The starting design is a nanobody (VHH) directed at an SH3 domain-containing protein from an unclassified Sarcina. It meets strands and loops of the target with its three CDR loops and part of its framework.

Target: MSEFENNENIINDEELDEVAGGRGSSHHWKTVTCHVQRGYLALRSAPAYKRENELDQIYNGHQFKIRPDKRSGAYVWSKYHGIEGWTNSNYSR

Starting nanobody: QVQLVESGGGLVQAEGSLRLSCLVSGDVSSINFIGWYRQAPGKQREFVARIFWDDRILYADSVRGRFTISKDNSKKTLYLQMGSLQPEDTAVYYCRLGSGREYWGQGTQVTVSS

Predicted starting complex, target first:
């Protein structure tokens, strides 16, 4: 299982102001694209690299949403297929 | 080469039940998870239920208590028992397997009439 990746400079400017529900203050979802050279980017239940916290796998070139303002280390709060969790922000842009 | 083939979809009345099957064929090593996703008309694909490599089970909140995911390793088959079906459960249901790469089935249509 692998999370590292190919970091190509892609501009991905989808502002889907979204999923209002949320609650927070100025918390907006931004659409980003997964960029990994091989393997996948894990969506995790905690901001830590552990196999048992993997909720889903995001493959290269697939889009998902992040909250740029909600971070823990390299991890950013993300949503993919309706599930929220942490992804390593080094592998999306 | 891995293939996933869903079956068991169909038309059912509200409050009815339906059982989906997903047959896994081919040689798959290091399964991370296998599960069900669905896509309703005009909506994005969403997670439904998943079994992880350590047999933990996760359900989407919208189906918890109504759907049951299970598997039969001897038949290489994943199941989704759907109960208390509502029109909002109408979607194409997909089987997905993650093992360092992902595999998707072609989907099976479930239509719940009122």
């Amino acid at each position: 299982m692998s999370e590292f990746e190919n970091n190509e400079n892609i501009i991905n400017d989808e502002e889907l102001d979204e999923v209002a529900g949320g609650r927070g203050s100025s918390h907006h979802w931004k659409t980003v694209t997964c960029h990994v050279q091989r393997g996948y980017l894990a969506l995790r239940s905690a901001p830590a690299y552990k196999r048992e916290n993997e909720l889903d796998q995001i493959y290269n070139g697939h889009q998902f949403k992040i909250r740029p303002d909600k971070r823990s280390g390299a991890y950013v709060w993300s949503k993919y297929h309706g599930i929220e969790g942490w992804t390593n922000s080094n592998y999306s842009r | 080469q891995v293939q996933l083939v869903e079956s068991g979809g169909g038309l059912v009345q509200a409050e009815g039940s339906l059982r989906l099957s997903c047959l896994v064929s081919g040689d798959v090593s290091s399964i991370n998870f296998i599960g069900w996703y669905r896509q309703a008309p005009g909506k994005q694909r969403e997670f439904v239920a998943r079994i992880f490599w350590d047999d933990r089970i996760l359900y989407a909140d919208s189906v918890r208590g109504r759907f049951t995911i299970s598997k039969d390793n001897s038949k290489k088959t994943l199941y989704l028992q759907m109960g208390s079906l509502q029109p909002e459960d109408t979607a194409v249901y997909y089987c997905r397997l993650g093992s360092g790469r992902e595999y998707w089935g072609q989907g099976t249509q479930v239509t719940v009439s009122s």

Numbering is sequential along each chain, with no antibody scheme, and residues belong to the binder unless marked as the target's. Y37, R50 and R96 converge on target D56, while F47 and W104 lie against target H81. CDR1 and CDR2 cover target R51 to Q57, and CDR3 reaches target Y59.

All structures and binding effects here are computed estimates that await experimental testing. Each design is built on, and compared with, the current lead, initially the starting design.

## Design 1: G98->A

Problem: G98 in CDR3 only grazes target Q57. Is G98->A bad news for predicted binding?

Solution: It is neutral news, and the lead stays. Alanine brushes target Q57 and Y59, apparently adding little in this pose.

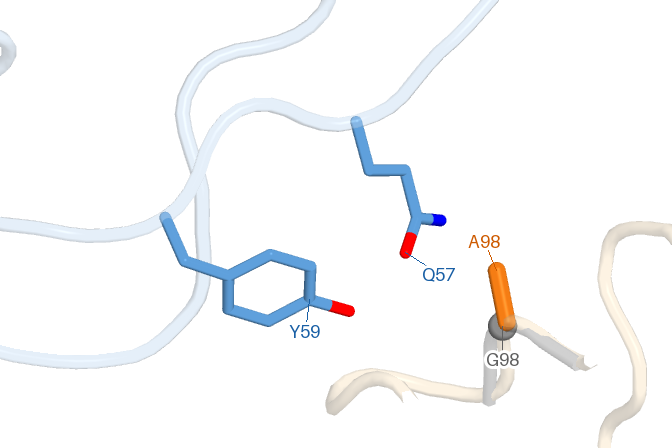
G98->A beside target Q57 and Y59, with the old side chain gray, the new one orange and target residues blue. The close-ups each come from a single predicted structure, whose polar contacts are dashed; a bond that most other predictions lack is treated as absent in the text.

## Design 2: R96->Y

Problem: R96 in CDR3 forms a salt bridge with target D56 and a hydrogen bond to the backbone of target Q57. Is predicted binding lower or higher after R96->Y?

Solution: Lower, and the model finds no reliable pose. Tyrosine lacks the positive charge that pairs with aspartate, a likely cause.

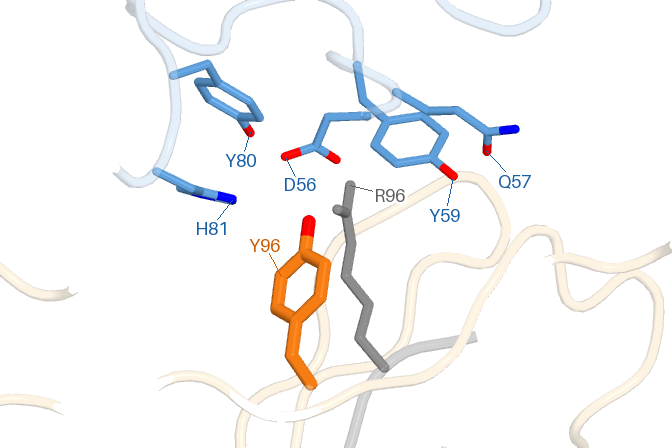
R96->Y near target D56 and Q57.

## Design 3: R50->W and E102->S

Problem: R50 in CDR2 rests on target D56, pairs with its charge and hydrogen-bonds to the target L55 backbone. E102 in CDR3 lies against target Y59, with a backbone hydrogen bond to it. What do R50->W and E102->S do to predicted affinity?

Solution: They reduce it, leaving the pose uncertain. Tryptophan may crowd the site, or serine may cover the tyrosine poorly; the effects cannot be separated.

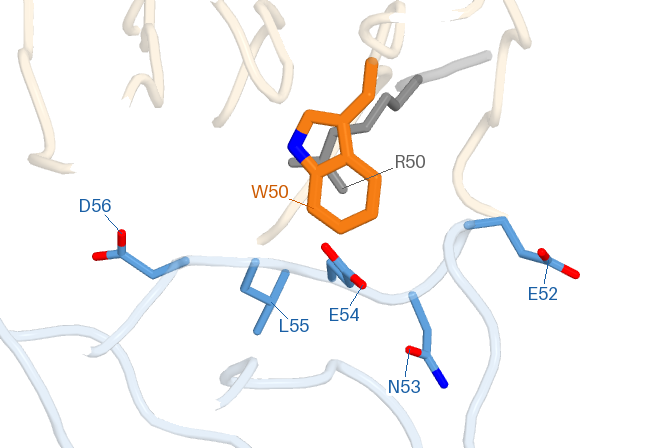
R50->W near target L55 and D56.

## Design 4: N32->K

Problem: N32 in CDR1 hydrogen-bonds to target R51 and E54. Does the N32->K variant gain or lose predicted affinity?

Solution: It loses affinity, and no dependable pose emerges. Lysine may be too long here, and its charge could repel target R51.

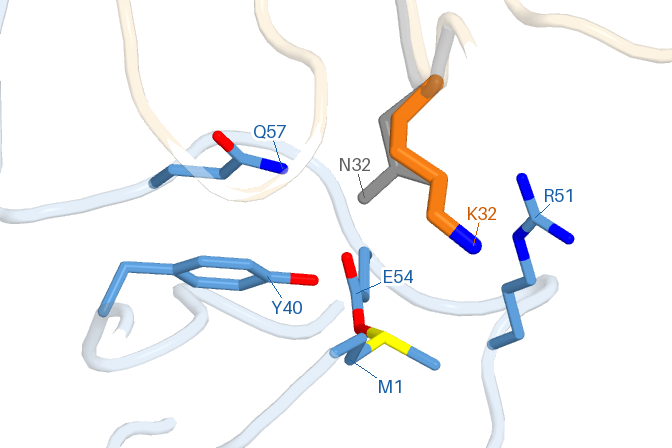
N32->K laid onto the earlier pose, near target R51 and E54.

## Design 5: R101->Q

Problem: R101 in CDR3 hydrogen-bonds to target Y59 through its backbone. Is R101->Q bad news for predicted binding?

Solution: No, little changes, and the lead stands. Glutamine keeps that bond, as suits a main-chain interaction, and the G100 backbone gains one to target Q57.

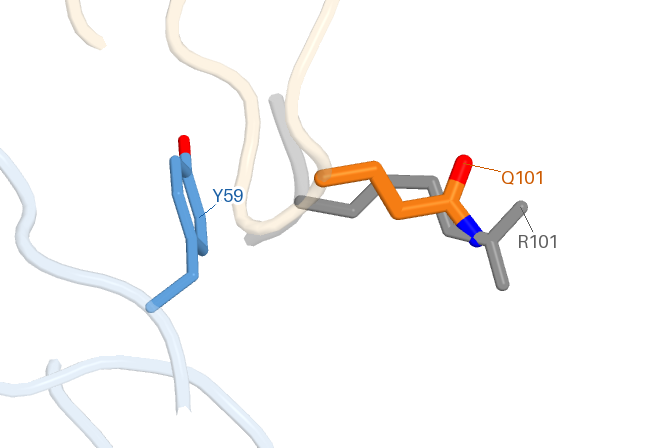
R101->Q beside target Y59.

## Design 6: N32->F and E102->I

Problem: N32 bonds to target R51 and E54, and E102 sits against target Y59. Is predicted binding lower or higher after N32->F with E102->I?

Solution: Lower, with no trustworthy pose. Phenylalanine cannot make asparagine's side-chain hydrogen bonds, though the isoleucine could also be responsible.

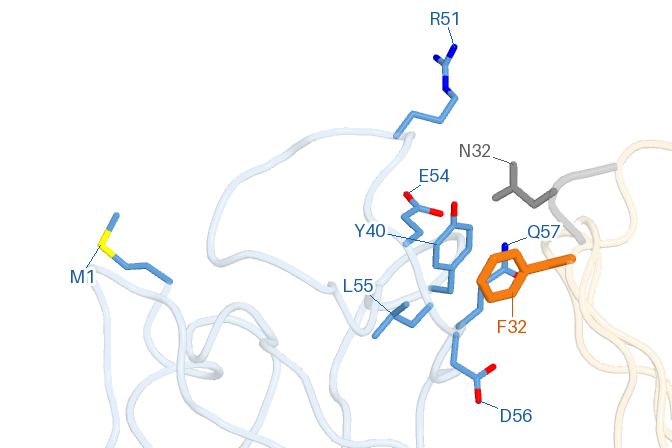
N32->F near target R51, E54 and Q57.

## Design 7: N32->D and G100->P

Problem: N32 again starts from its bonds to target R51 and E54, while G100 in CDR3 skims target G39, Y40, Q57 and Y59. What do N32->D and G100->P do to predicted affinity?

Solution: They leave it about the same and are not kept. The pose shifts: D32 rests on target Q57 and hydrogen-bonds to target Y59, while P100 lies on that tyrosine and makes a backbone bond to target H62. The framework trades contacts with target D56 and H81 for others with target L55, I83 and E84, so gains and losses may cancel.

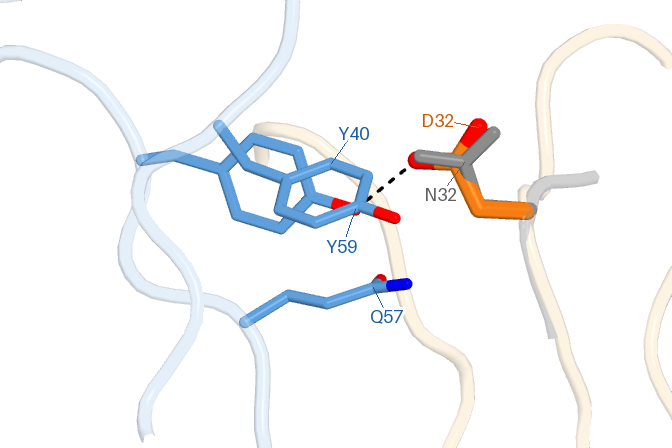
N32->D near target Y40, Q57 and Y59, with the old binder laid onto the new pose.

## Design 8: G98->L

Problem: G98 is only just in contact with target Q57. Does the G98->L variant gain or lose predicted affinity?

Solution: It loses affinity and has no convincing pose. Since alanine is tolerated, leucine is probably too large.

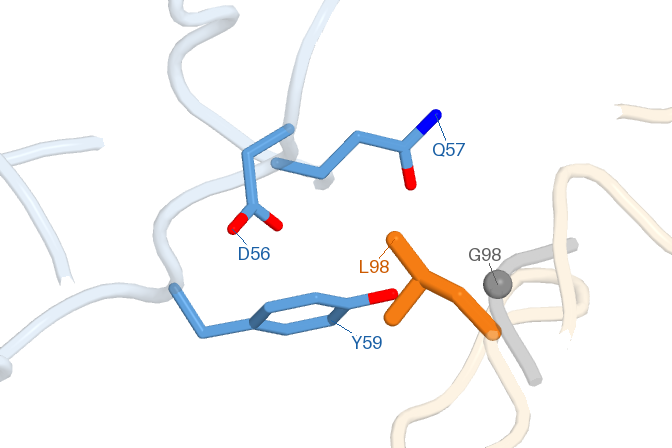
G98->L near target D56, Q57 and Y59.

## Design 9: F33->Q and G100->E

Problem: F33 in CDR1 leans on target Q57, and G100 skims target G39, Y40, Q57 and Y59. Are F33->Q and G100->E bad news for predicted binding?

Solution: No, good news: predicted binding rises, and this becomes the current lead. Q33 still leans on target Q57, and E100 grazes target Y59. In a shifted pose, N32 and the S99 backbone hydrogen-bond to target Y59, R101 loses its bond there, and E102 reaches target H62. Glutamine may suit this polar surface, but neither replacement earns the credit alone.

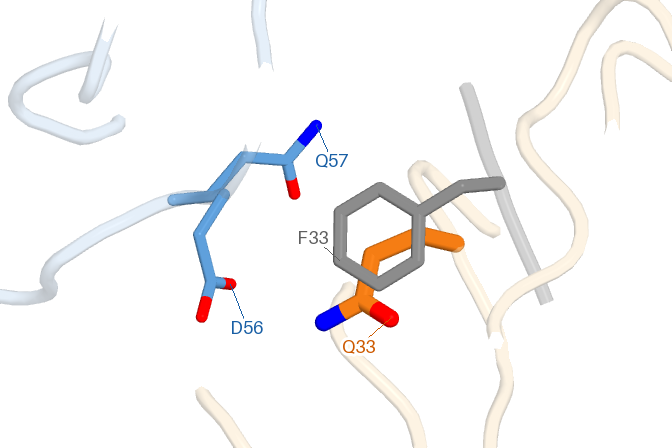
F33->Q beside target D56 and Q57.

## Design 10: L58->M and G98->A

Problem: L58 in CDR2 rests on target L55, and G98 now brushes target Y59. Is predicted binding lower or higher after L58->M with G98->A?

Solution: Much higher, and both replacements enter the current lead. M58 spans target L55 and I83, a greasy patch that plausibly suits its flexible chain, and A98 settles against target Q57. The pose moves again: Q33 hydrogen-bonds to target Q57, N32 switches from target Y59 to Y40, and E102 stops leaning on target H62. Alanine was neutral in Design 1, but in another pose, so either replacement may contribute.

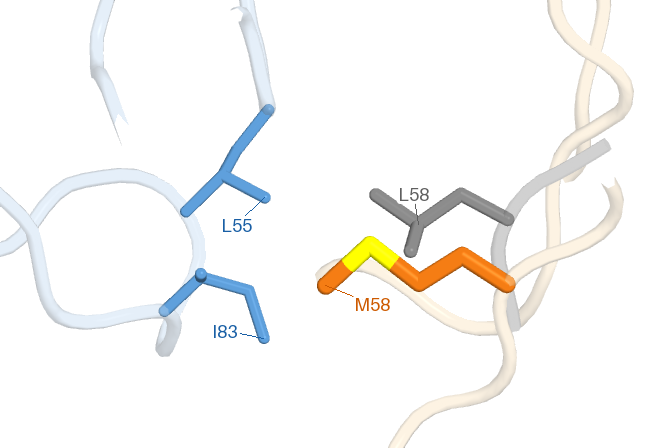
L58->M beside target L55 and I83.

## Design 11: F52->L

Problem: F52 in CDR2 lies against target L55. What does F52->L do to predicted affinity?

Solution: It reduces it. Leucine only skims target E54 and L55, and M58 loses target I83, although N32 gains contact with target Q57. The smaller side chain seems to fill this space less well.

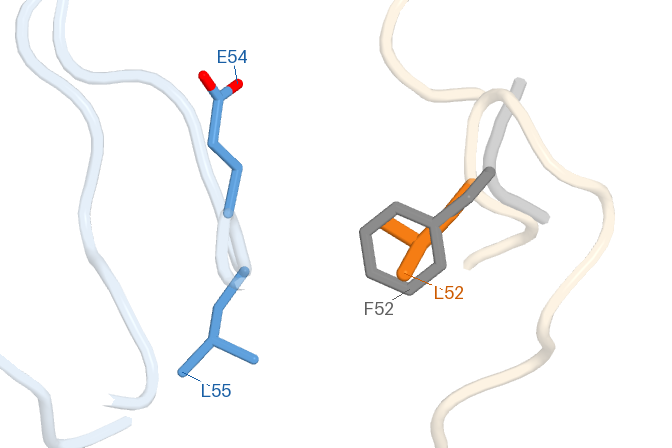
F52->L beside target E54 and L55.

## Design 12: R56->K

Problem: R56 in CDR2 now makes only faint contact with target E52. Does the R56->K variant gain or lose predicted affinity?

Solution: It loses a great deal. Lysine keeps the charge but holds no lasting contact. Arginine's reach may matter, yet so faint a contact does not explain so large a drop.

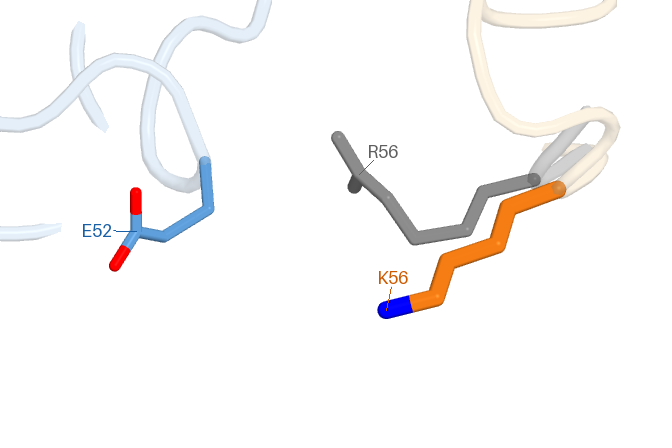
R56->K near target E52.

## Design 13: R101->I

Problem: R101 now just brushes target Y59. Is R101->I bad news for predicted binding?

Solution: No, predicted binding improves, and I101 joins the current lead. Isoleucine touches the same tyrosine just as lightly, so the contacts leave the gain unexplained.

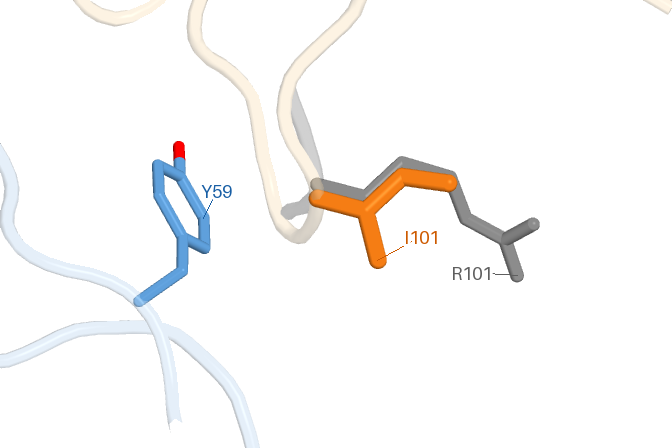
R101->I beside target Y59.

## Design 14: A98->I

Problem: A98 sits against target Q57. Is predicted binding lower or higher after A98->I?

Solution: Far lower, without a reliable pose. Like leucine earlier, branched isoleucine probably overfills a tight space.

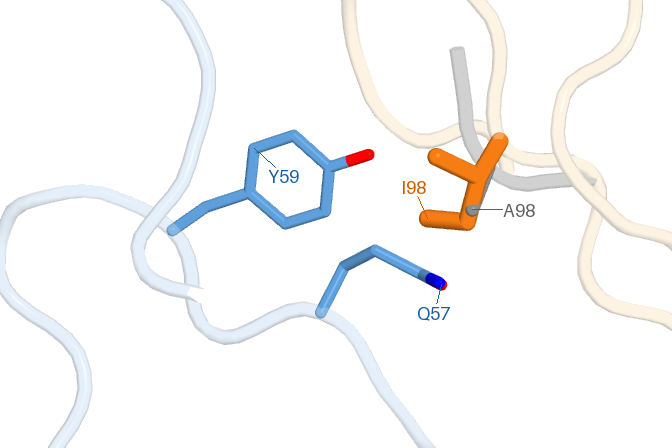
A98->I laid onto the earlier pose, near target Q57 and Y59.

## Design 15: F52->N

Problem: F52 still covers target L55. What does F52->N do to predicted affinity?

Solution: It cuts it sharply. Asparagine merely grazes target E54. Q33 moves its hydrogen bond from target Q57 to the L55 backbone, and R50 drifts onto target L55, losing its salt bridge with target D56. A small polar group is probably a poor cover for the target's leucine.

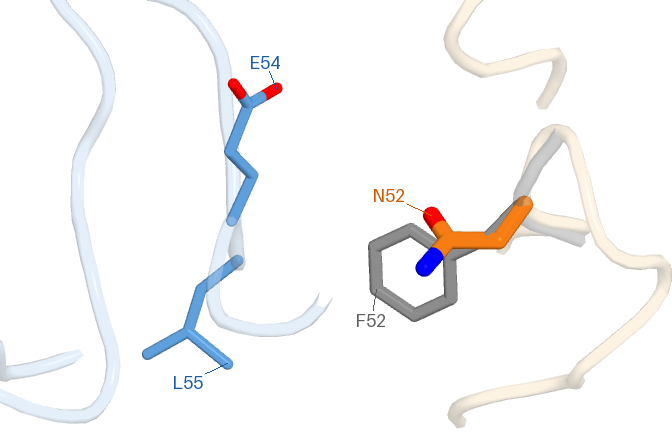
F52->N near target E54 and L55.

## Design 16: S30->G and M58->L

Problem: S30 in CDR1 has no regular contact, while M58 spans target L55 and I83. Does the variant with S30->G and M58->L gain or lose predicted affinity?

Solution: It loses heavily. G30 also stays clear of the target, and L58 only brushes the patch that methionine covered. This agrees with Design 10 in suggesting that methionine matters, although glycine could also loosen CDR1.

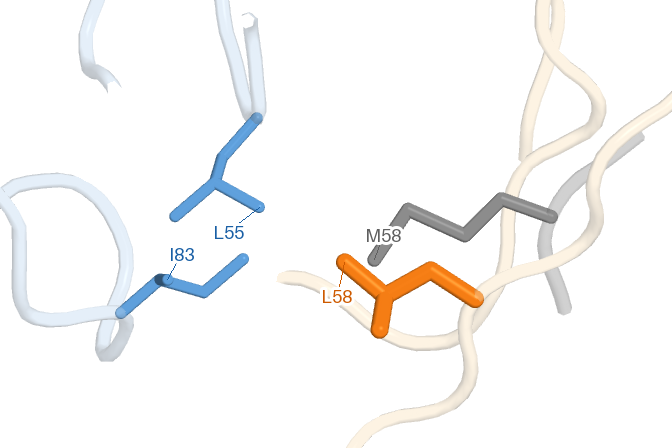
M58->L beside target L55 and I83.

## Design 17: R50->G

Problem: R50 lies on target D56, forms a salt bridge with it and hydrogen-bonds to the target L55 backbone. Is R50->G bad news for predicted binding?

Solution: No, predicted binding rises, and G50 is carried into the current lead. Glycine makes no persistent contact, but F52 now also rests on target E54, and R56 bonds to that residue's backbone. Removing the long side chain may let CDR2 settle closer, outweighing the lost salt bridge. This also suggests that lost charge alone does not explain Design 3.

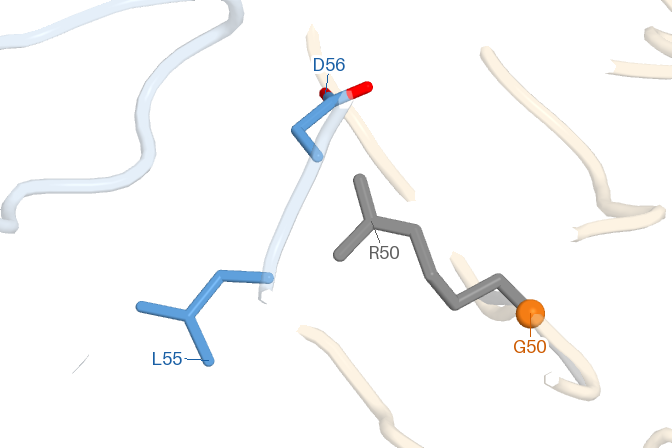
R50->G near target L55 and D56.

## Design 18: D54->G and R56->W

Problem: The binder's D54 in CDR2 grazes target E52, and R56 hydrogen-bonds to the backbone of target E52 and E54. Is predicted binding lower or higher after D54->G with R56->W?

Solution: Lower. G54 has no stable contact, and W56 only skims target E54 and L55. N32 and Q33 lose their bonds to target R51 and Q57 respectively, and F52 leaves target E54. Losing arginine's backbone bonds is a plausible cause, though the glycine may share the blame.

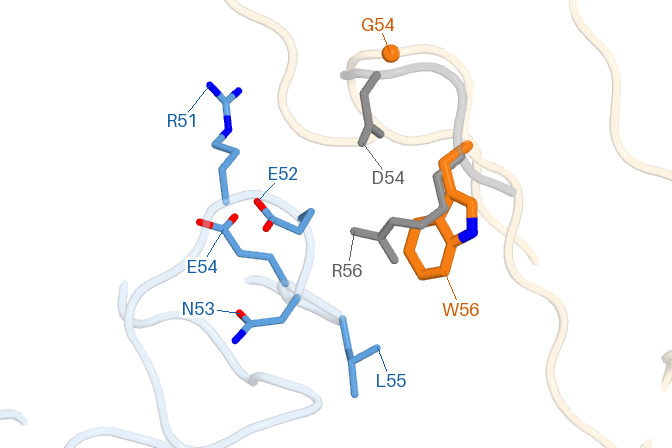
R56->W and D54->G near target R51 to L55.

## Design 19: F52->W and A98->L

Problem: F52 rests on target E54 and L55, and A98 on target Q57. What do F52->W and A98->L do to predicted affinity?

Solution: They reduce it greatly, and the pose becomes uncertain. Earlier bulky replacements at 98 make leucine a suspect, so tryptophan cannot be judged separately.

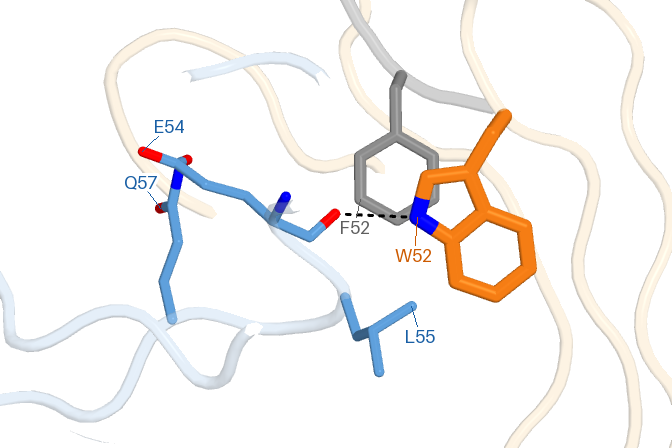
F52->W near target E54, L55 and Q57.

## What this target wants

The best overall is Design 17, carrying F33->Q, R50->G, L58->M, A at 98 in place of G, G100->E and R101->I. Its modelled interface is confident, and it is predicted to bind far better than the starting design.

Final nanobody: QVQLVESGGGLVQAEGSLRLSCLVSGDVSSINQIGWYRQAPGKQREFVAGIFWDDRIMYADSVRGRFTISKDNSKKTLYLQMGSLQPEDTAVYYCRLASEIEYWGQGTQVTVSS

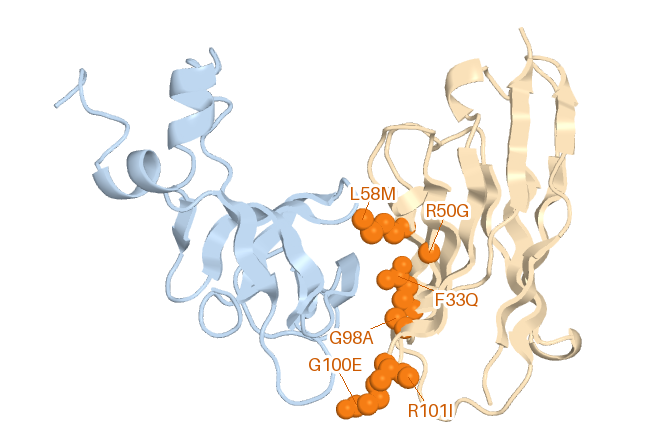
The whole final complex, with the target pale blue, the binder pale orange and side chains that differ from the start as orange spheres.

The predictions favor a polar center, with R96 pairing with target D56 and joining Q33 in hydrogen bonds to target Q57. Beside it they favor hydrophobic cover: phenylalanine at 52 over target E54 and L55, and methionine at 58 across target L55 and I83. Around the edge, they favor arginine at 56 for the backbone of target E52 and E54, and a compact polar residue at 32, where asparagine bonds to target Y40 and R51.

Other contacts persist without being tested alone. Y37, F47 and W104 hold the region of target D56, H81 and I83, W53 lies on target R51, and S99 and E102 engage target Y59, with E102 also bonding to target H62.

The predictions also favor leaving room, with alanine at 98 and glycine at 50, even at the cost of a salt bridge. Isoleucine is preferred at 101, for unclear reasons. They argue against bulk at 98, lysine at 32 or 56, tyrosine at 96, and smaller side chains in place of the ring at 52.